# Side-chain preferences at a minibinder interface with ArsD

A proline at the start of a short helix marks the site considered here on ArsD, the arsenite efflux transporter metallochaperone from Bacillaceae. Around it lie leucines, a valine and an isoleucine, bordered by polar side chains. All structures and changes in binding described here come from computational prediction, with no laboratory measurement.

ArsD sequence: MPKIEIFDPALCCSTGVCGPDVDPELTRFAKLHVELQRAGVDASRYNLSQEPGPFVENPEVGAIINEDLSLLPLTAIDGKVVKKGAYPTEAELMDWLQLDEGALRPKQPKNAINLL

Starting minibinder, 65 residues: SSFSLEEYKALFEAVVRFFYRKTNSPEARKIAEKWEKWFEKTKNPEKAELLFRIFIKLFRIFIGQ

This is the structural model for those sequences.
């Protein structure tokens, strides 16, 4: 299974709640990230201000952000950058990682059964 | 265009000292401290150059430049 790496910008918080505003894209992708891990995908996420090492250890990533930091976030599959400037959609993840339809959907919670 | 590993580390330290003089932000100081640790670990001058160039871009963001 391919490795996916997400390179977050410096002022991004991974939950999408950073100060007084909520960023829906960060919240959306935070949920997908949890779903990737639950599906057994080798998924890592790095923040530039907290973890600059991974950004410079990948030569393609390092070159892109040295050119223009506004090109973050970046998505890499097996070390190759496949998307710049936006977080992946569910459809992109399924395509890149060759996942079946519904593989990234959460299981129905046990409490939902108890409400019958 | 390229400096030695020691020269990049010296440039980084000078920029960090200037940064601390210009800002009272505890968050910015914590970020600079994390980057200092990464500079200390770096043995490759090409990676040190990238760290330095990226830090300068971040520094401008944190001081509102």
């Amino acid at each position: 299974m391919p490795k996916i790496e997400i390179f977050d910008p410096a002022l991004c918080c991974s939950t999408g709640v950073c100060g007084p505003d909520v960023d829906p894209e960060l919240t959306r992708f935070a949920k997908l990230h949890v779903e990737l891990q639950r599906a057994g995908v080798d998924a890592s996420r790095y923040n530039l201000s907290q973890e600059p090492g991974p950004f410079v250890e990948n030569p393609e990533v390092g070159a892109i952000i040295n050119e223009d930091l506004s090109l973050l976030p970046l998505t890499a599959i097996d070390g190759k950058v496949v998307k710049k400037g936006a977080y992946p959609t569910e459809a992109e993840l399924m395509d890149w990682l060759q996942l079946d339809e519904g593989a990234l959907r959460p299981k129905q919670p046990k409490n939902a059964i108890n409400l019958l | 265009s390229s400096f030695s590993l020691e020269e990049y580390k010296a440039l980084f330290e000078a920029v960090v000292r200037f940064f601390y003089r210009k800002t009272n932000s505890p968050e910015a100081r914590k970020i600079a401290e994390k980057w200092e640790k990464w500079f200390e670990k770096t043995k490759n001058p090409e990676k040190a150059e990238l760290l330095f160039r990226i830090f300068i871009k971040l520094f401008r963001i944190f001081i509102g430049q």

The binder meets ArsD with its second and third helices. From helix 2, W35 and W38 lie against the proline, ArsD P52, while I31 and K34 meet the target loop at S49 and Q50. From helix 3, L50, L51, I54 and L58 cover a nonpolar patch formed by ArsD L48, V56, I65 and L69.

Each step makes one swap in the template, the best design up to that point. Swaps always refer to the binder, and target residues are identified as such.

## Positions outside the contact surface

Step 1 introduces I63L near the end of helix 3, and predicted binding is essentially unchanged. Neither side chain makes a lasting contact with ArsD, so the shifted methyl branch probably goes unnoticed by the target. The starting design remains the template.

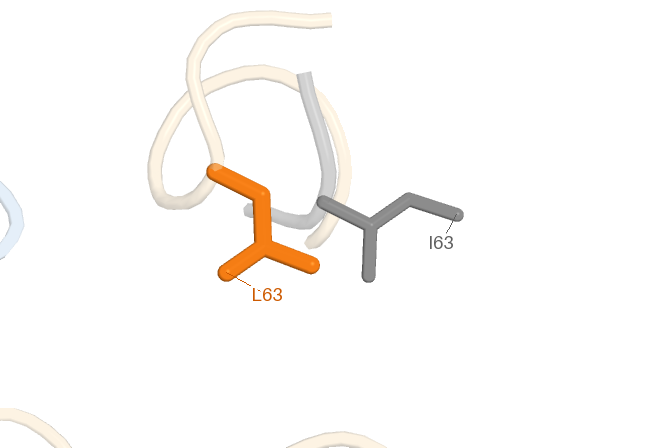
The I63L swap, with the old side chain in gray and the new one in orange; target residues, blue in the close-ups, are too distant to appear here. Each close-up shows one of several predicted models, with close polar atoms joined by dashes; the text follows the consensus of the predictions, so the two can differ.

In step 2, F39M in helix 2 is predicted to boost binding. Contacts do not explain this, since neither residue steadily touches ArsD. A flexible methionine might let the binder's helices settle differently than a rigid ring does, but that is conjecture. M39 joins the template.

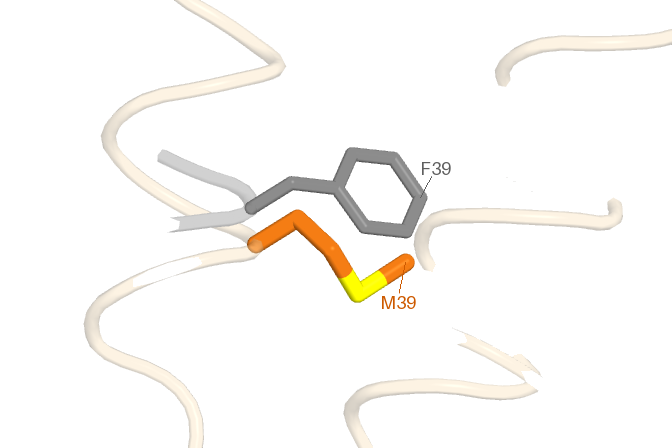
The F39M swap, with no target residue near enough to be drawn.

## The C-terminal end of helix 3

Step 3, Q65N, leaves predicted binding about where it was. The swap shortens the amide side chain of the terminal residue, which has no persistent partner on ArsD in either form. Binder L58 loses contact with ArsD L48 at no evident cost. The template keeps Q65.

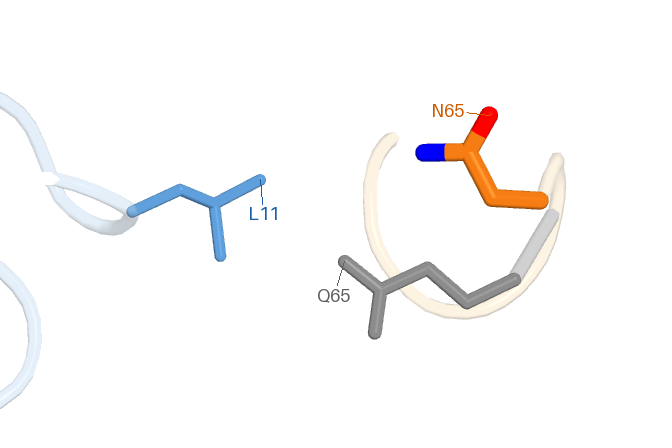
The Q65N swap, shown with ArsD L11.

L58I, in step 4, has little effect on predicted binding. Leucine rests against ArsD L48, whereas isoleucine also reaches target A10 and S49. Nearby, binder I61 picks up ArsD L11 and binder F62 picks up ArsD S49. Broader contact therefore need not mean a better design, and the swap is not retained.

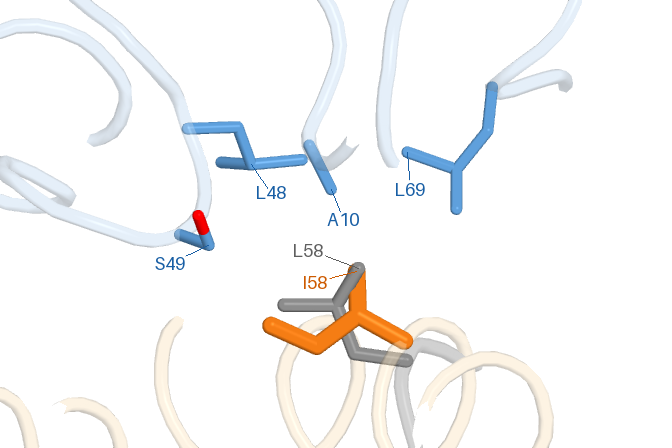
The L58I swap among ArsD A10, L48, S49 and L69.

At the same position, L58D in step 5 is predicted to diminish binding sharply. Aspartate still touches ArsD L48, but now presents a charged carboxylate to a hydrocarbon side chain. The likely penalty is that of stripping water from a charge without supplying a polar partner. Leucine stays.

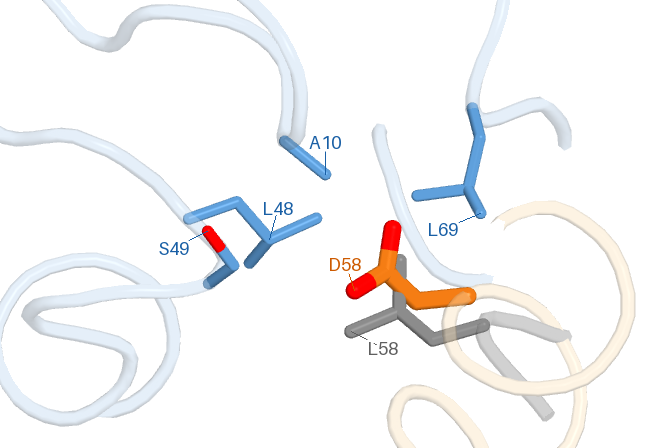
The L58D swap, with ArsD A10, L48, S49 and L69.

## Along the target loop at L48 and S49

Step 6 makes I31T in helix 2, which is predicted to boost binding. Both residues lie against ArsD S49. Threonine keeps the branched shape of isoleucine but is smaller and carries a hydroxyl, plausibly a better match for a polar serine. The template now holds T31 and M39.

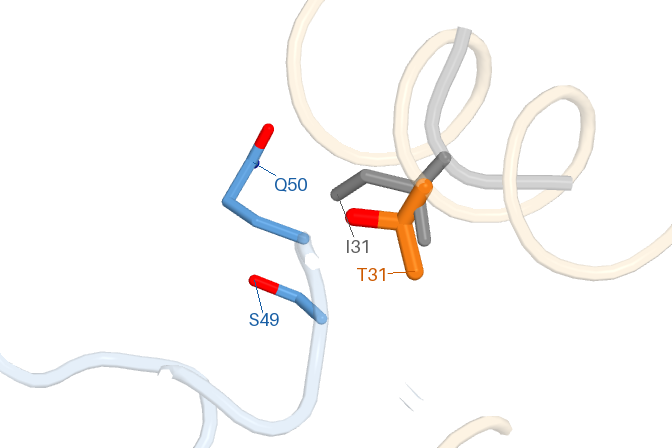
The I31T swap beside ArsD S49 and Q50.

With W35Y in step 7, predicted binding holds steady. Tyrosine preserves the tryptophan's hydrogen bond to the backbone of ArsD L48 and its contact with target P52, while its other packing shifts from target L48 to S49. An aromatic ring bearing a hydrogen-bond donor seems sufficient at this helix 2 position. The template retains W35.

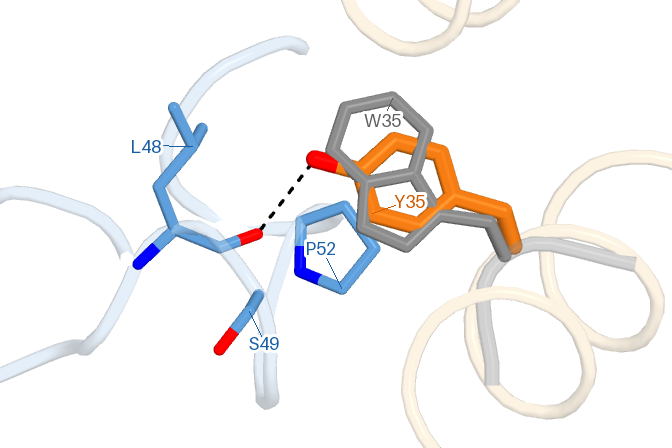
The W35Y swap with ArsD L48, S49 and P52.

Step 8 places L58F in helix 3 and is predicted to diminish binding. In the current template the leucine touches ArsD A10, and phenylalanine adds target S49. Binder W38 gains ArsD P54, but binder F62 loses ArsD L11, suggesting that the bulky ring displaces its neighbors. Taken with the isoleucine and aspartate results, this points to a preference for a medium-sized aliphatic residue. The swap is discarded.

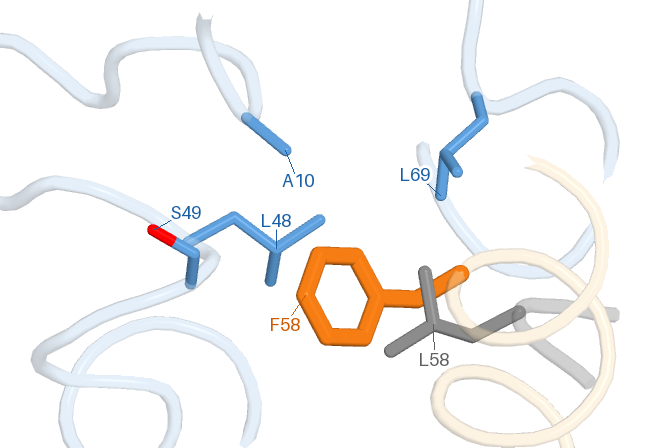
The L58F swap, surrounded by ArsD A10, L48, S49 and L69.

## Facing target P52 and V56

L51I, the helix 3 swap in step 9, is predicted to diminish binding. Leucine spans ArsD P52 and V56, but isoleucine keeps only the valine. New contacts from binder W38 to target V56 and E57 evidently do not compensate. As the two residues are isomers, shape is the probable cause: branching closer to the backbone seems to cost the reach to the proline. L51 is kept.

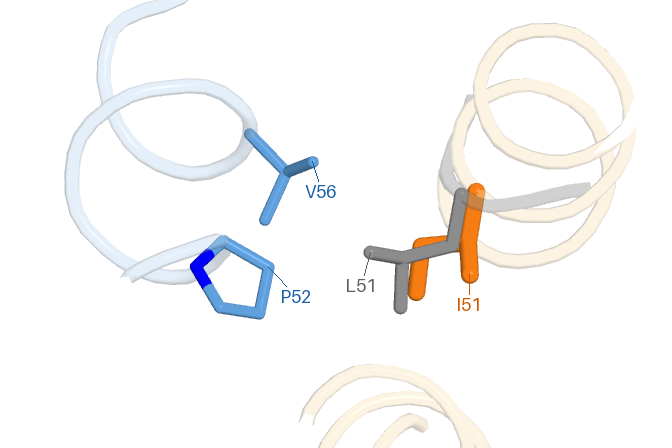
The L51I swap opposite ArsD P52 and V56.

Step 10 tries L51N, and this too is predicted to diminish binding. Asparagine resembles leucine in outline but is polar, and it only grazes ArsD P52 and V56. Binder W35, W38 and K47 come into contact with target V56, while binder I54 loses target L48. Both variants suggest that position 51 needs leucine's shape together with its nonpolar surface. The template is unchanged.

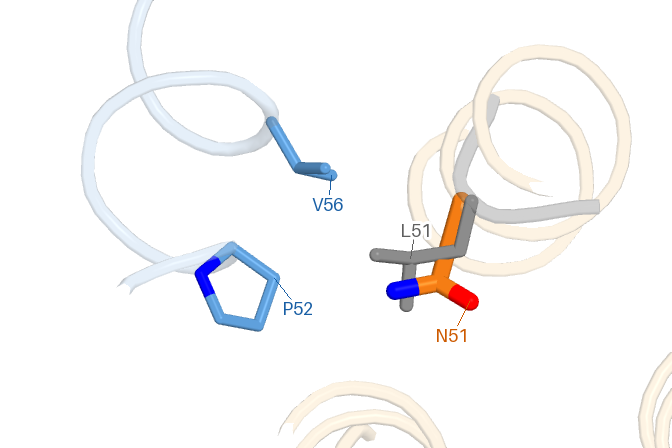
The L51N swap, drawn with ArsD P52 and V56.

## Around the target loops at L11 and S49

In step 11, K30P makes no appreciable difference to predicted binding. Neither residue at this helix 2 position engages ArsD consistently. Proline usually strains a helix, so its apparent tolerance here should not be generalized. It is not carried forward.

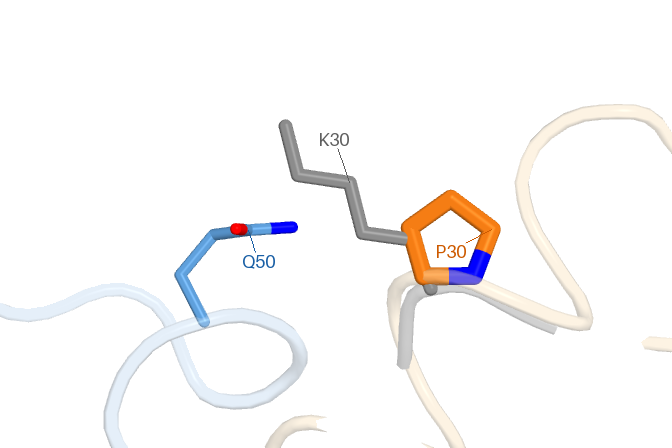
The K30P swap near ArsD Q50.

Step 12, I61L in helix 3, is likewise predicted to be neutral for binding. Isoleucine touches ArsD L11 and leucine gives up that contact, which implies that this peripheral interaction contributes little. I61 remains.

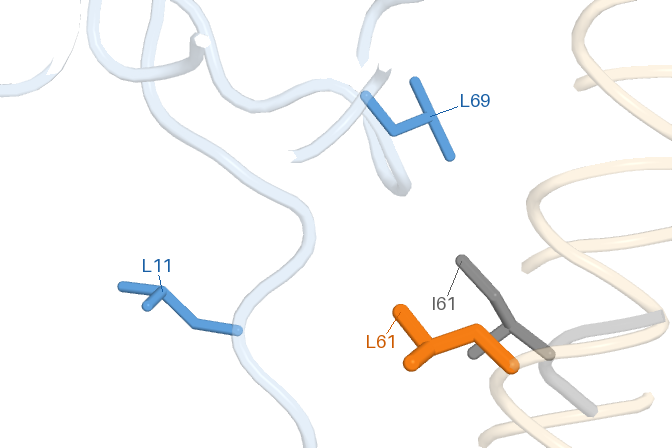
The I61L swap with ArsD L11 and L69.

Step 13 brings E27F to helix 2 and is predicted to boost binding. Glutamate has no regular contact with the target, whereas phenylalanine lies across ArsD L11, C12 and S49. The ring bridges both loops, probably burying nonpolar leucine and cysteine surface that a carboxylate suits poorly. F27 enters the template alongside T31 and M39.

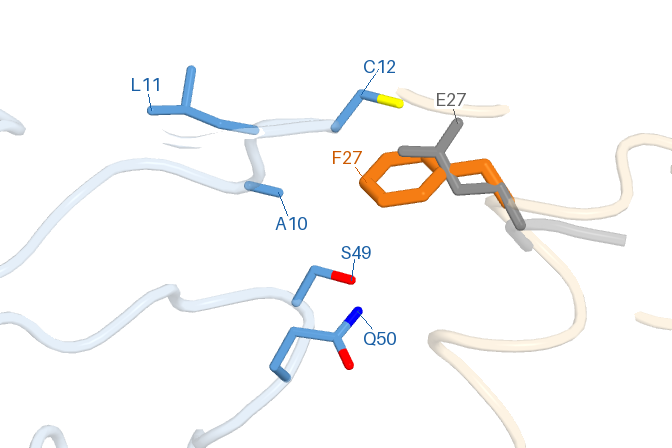
The E27F swap with ArsD A10, L11, C12, S49 and Q50.

Predicted binding scarcely moves with W35H in step 14. Tryptophan here forms hydrogen bonds to the backbone of ArsD L48 and S49. Histidine keeps the bond to target L48 and the contact with target P52, but no longer nestles against that leucine. Elsewhere, binder L58 gains ArsD L48 and L69, while binder R53 and I54 lose ArsD N66. As with tyrosine, a ring able to donate a hydrogen bond appears adequate. Tryptophan stays in the template.

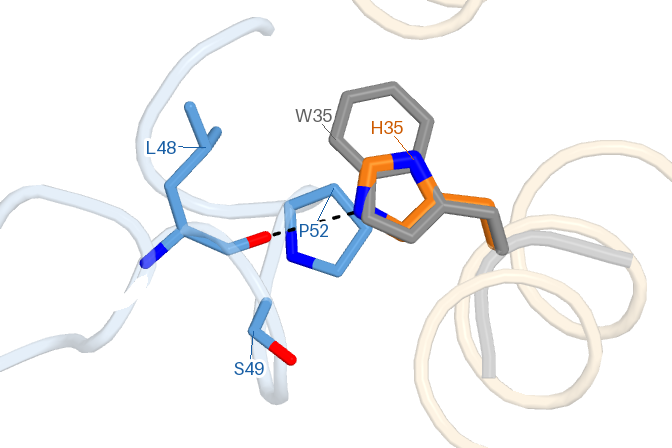
The W35H swap beside ArsD L48, S49 and P52.

## The target helix at N66, and binder helix 1

I54M, in step 15, is predicted to diminish binding greatly. From the middle of helix 3, isoleucine touches ArsD L48, I65 and N66, linking the target's loop to its helix. Methionine keeps the helix contacts but loses target L48, and binder R53 parts from target N66. A compact, branched side chain probably fills this space in a way that a long, flexible one cannot. The template keeps I54.

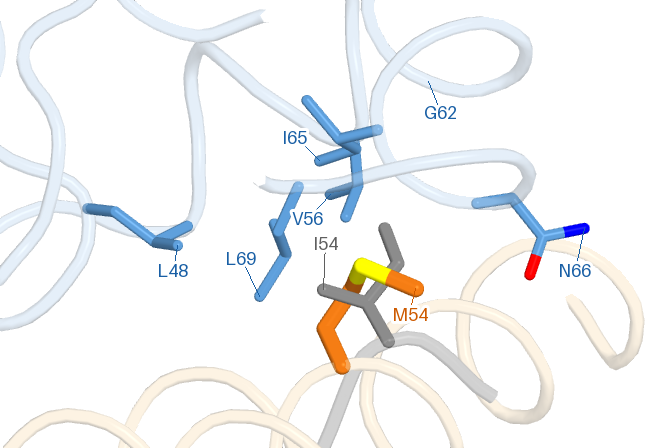
The I54M swap amid ArsD L48, V56, G62, I65, N66 and L69.

Step 16 makes A10R in binder helix 1, with predicted binding much the same as before. Neither alanine nor arginine holds a contact with ArsD, although binder L58 regains target L48. The added charge seems to lie too far from the interface to matter, and it is not adopted.

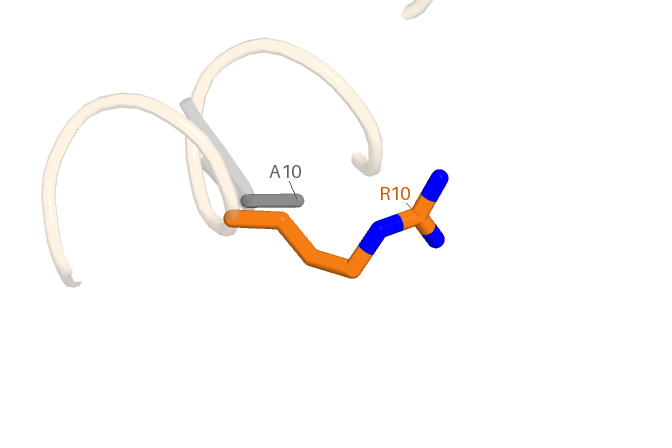
The binder's A10R swap, with no target residue within drawing range.

In step 17, L50Q in helix 3 is predicted to diminish binding. Leucine covers ArsD V56, G62 and N66, but glutamine retains only the valine, and binder I54 also loses target N66. Glycine leaves a shallow hollow on a helix surface, which leucine's nonpolar tip presumably fills better than an amide. L50 is retained.

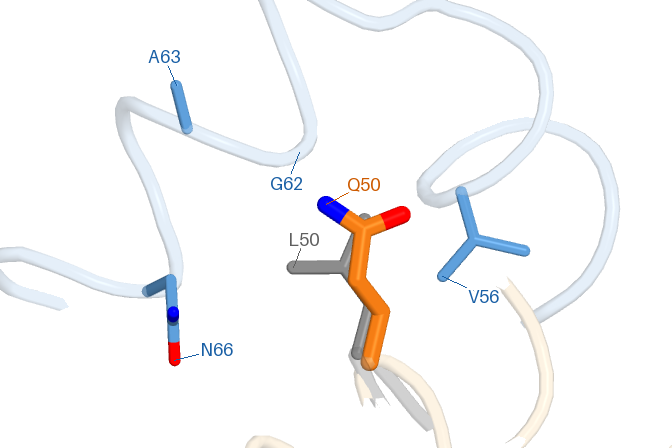
The L50Q swap facing ArsD V56, G62, A63 and N66.

## The interface as a whole

The best design combines E27F, I31T and F39M. It is predicted to bind far better than the starting design, and its interface is modelled with confidence.

Final sequence: SSFSLEEYKALFEAVVRFFYRKTNSPFARKTAEKWEKWMEKTKNPEKAELLFRIFIKLFRIFIGQ

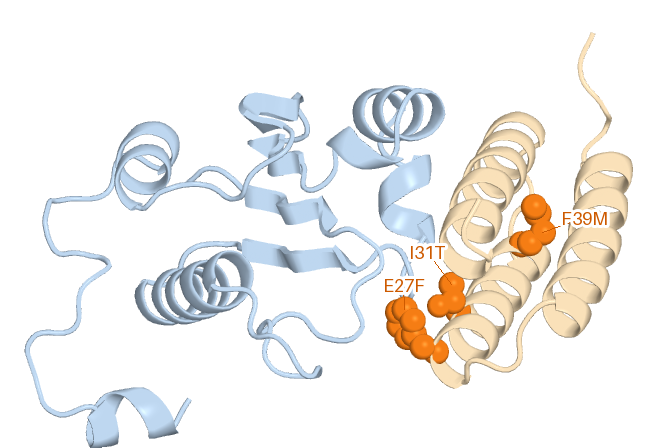
The final complex, with ArsD in pale blue, the binder in pale orange and the side chains that differ from the start as orange spheres.

On binder helix 3, the predictions favor closely fitted aliphatic residues: I54 between ArsD L48 and I65, L51 across ArsD P52 and V56, and L50 over ArsD G62. Either leucine or isoleucine serves at position 58. At the margins, binder K47 forms a salt bridge with ArsD E57 and binder K57 hydrogen-bonds to the backbone of ArsD N66, though no swap tests either.

On helix 2, they favor phenylalanine at 27 against ArsD L11 and C12, and threonine at 31, which hydrogen-bonds to ArsD S49 in the final model. Position 35 accepts tryptophan, tyrosine or histidine, each bonding to the target backbone and meeting ArsD P52. Methionine is preferred to phenylalanine at 39, for reasons the contacts do not reveal.

The predictions disfavor polar amides at binder positions 50 and 51, and a large ring or, especially, a negative charge at 58. They also caution against assuming that nonpolar residues are interchangeable: isoleucine at 51 and, more severely, methionine at 54 are both predicted to diminish binding.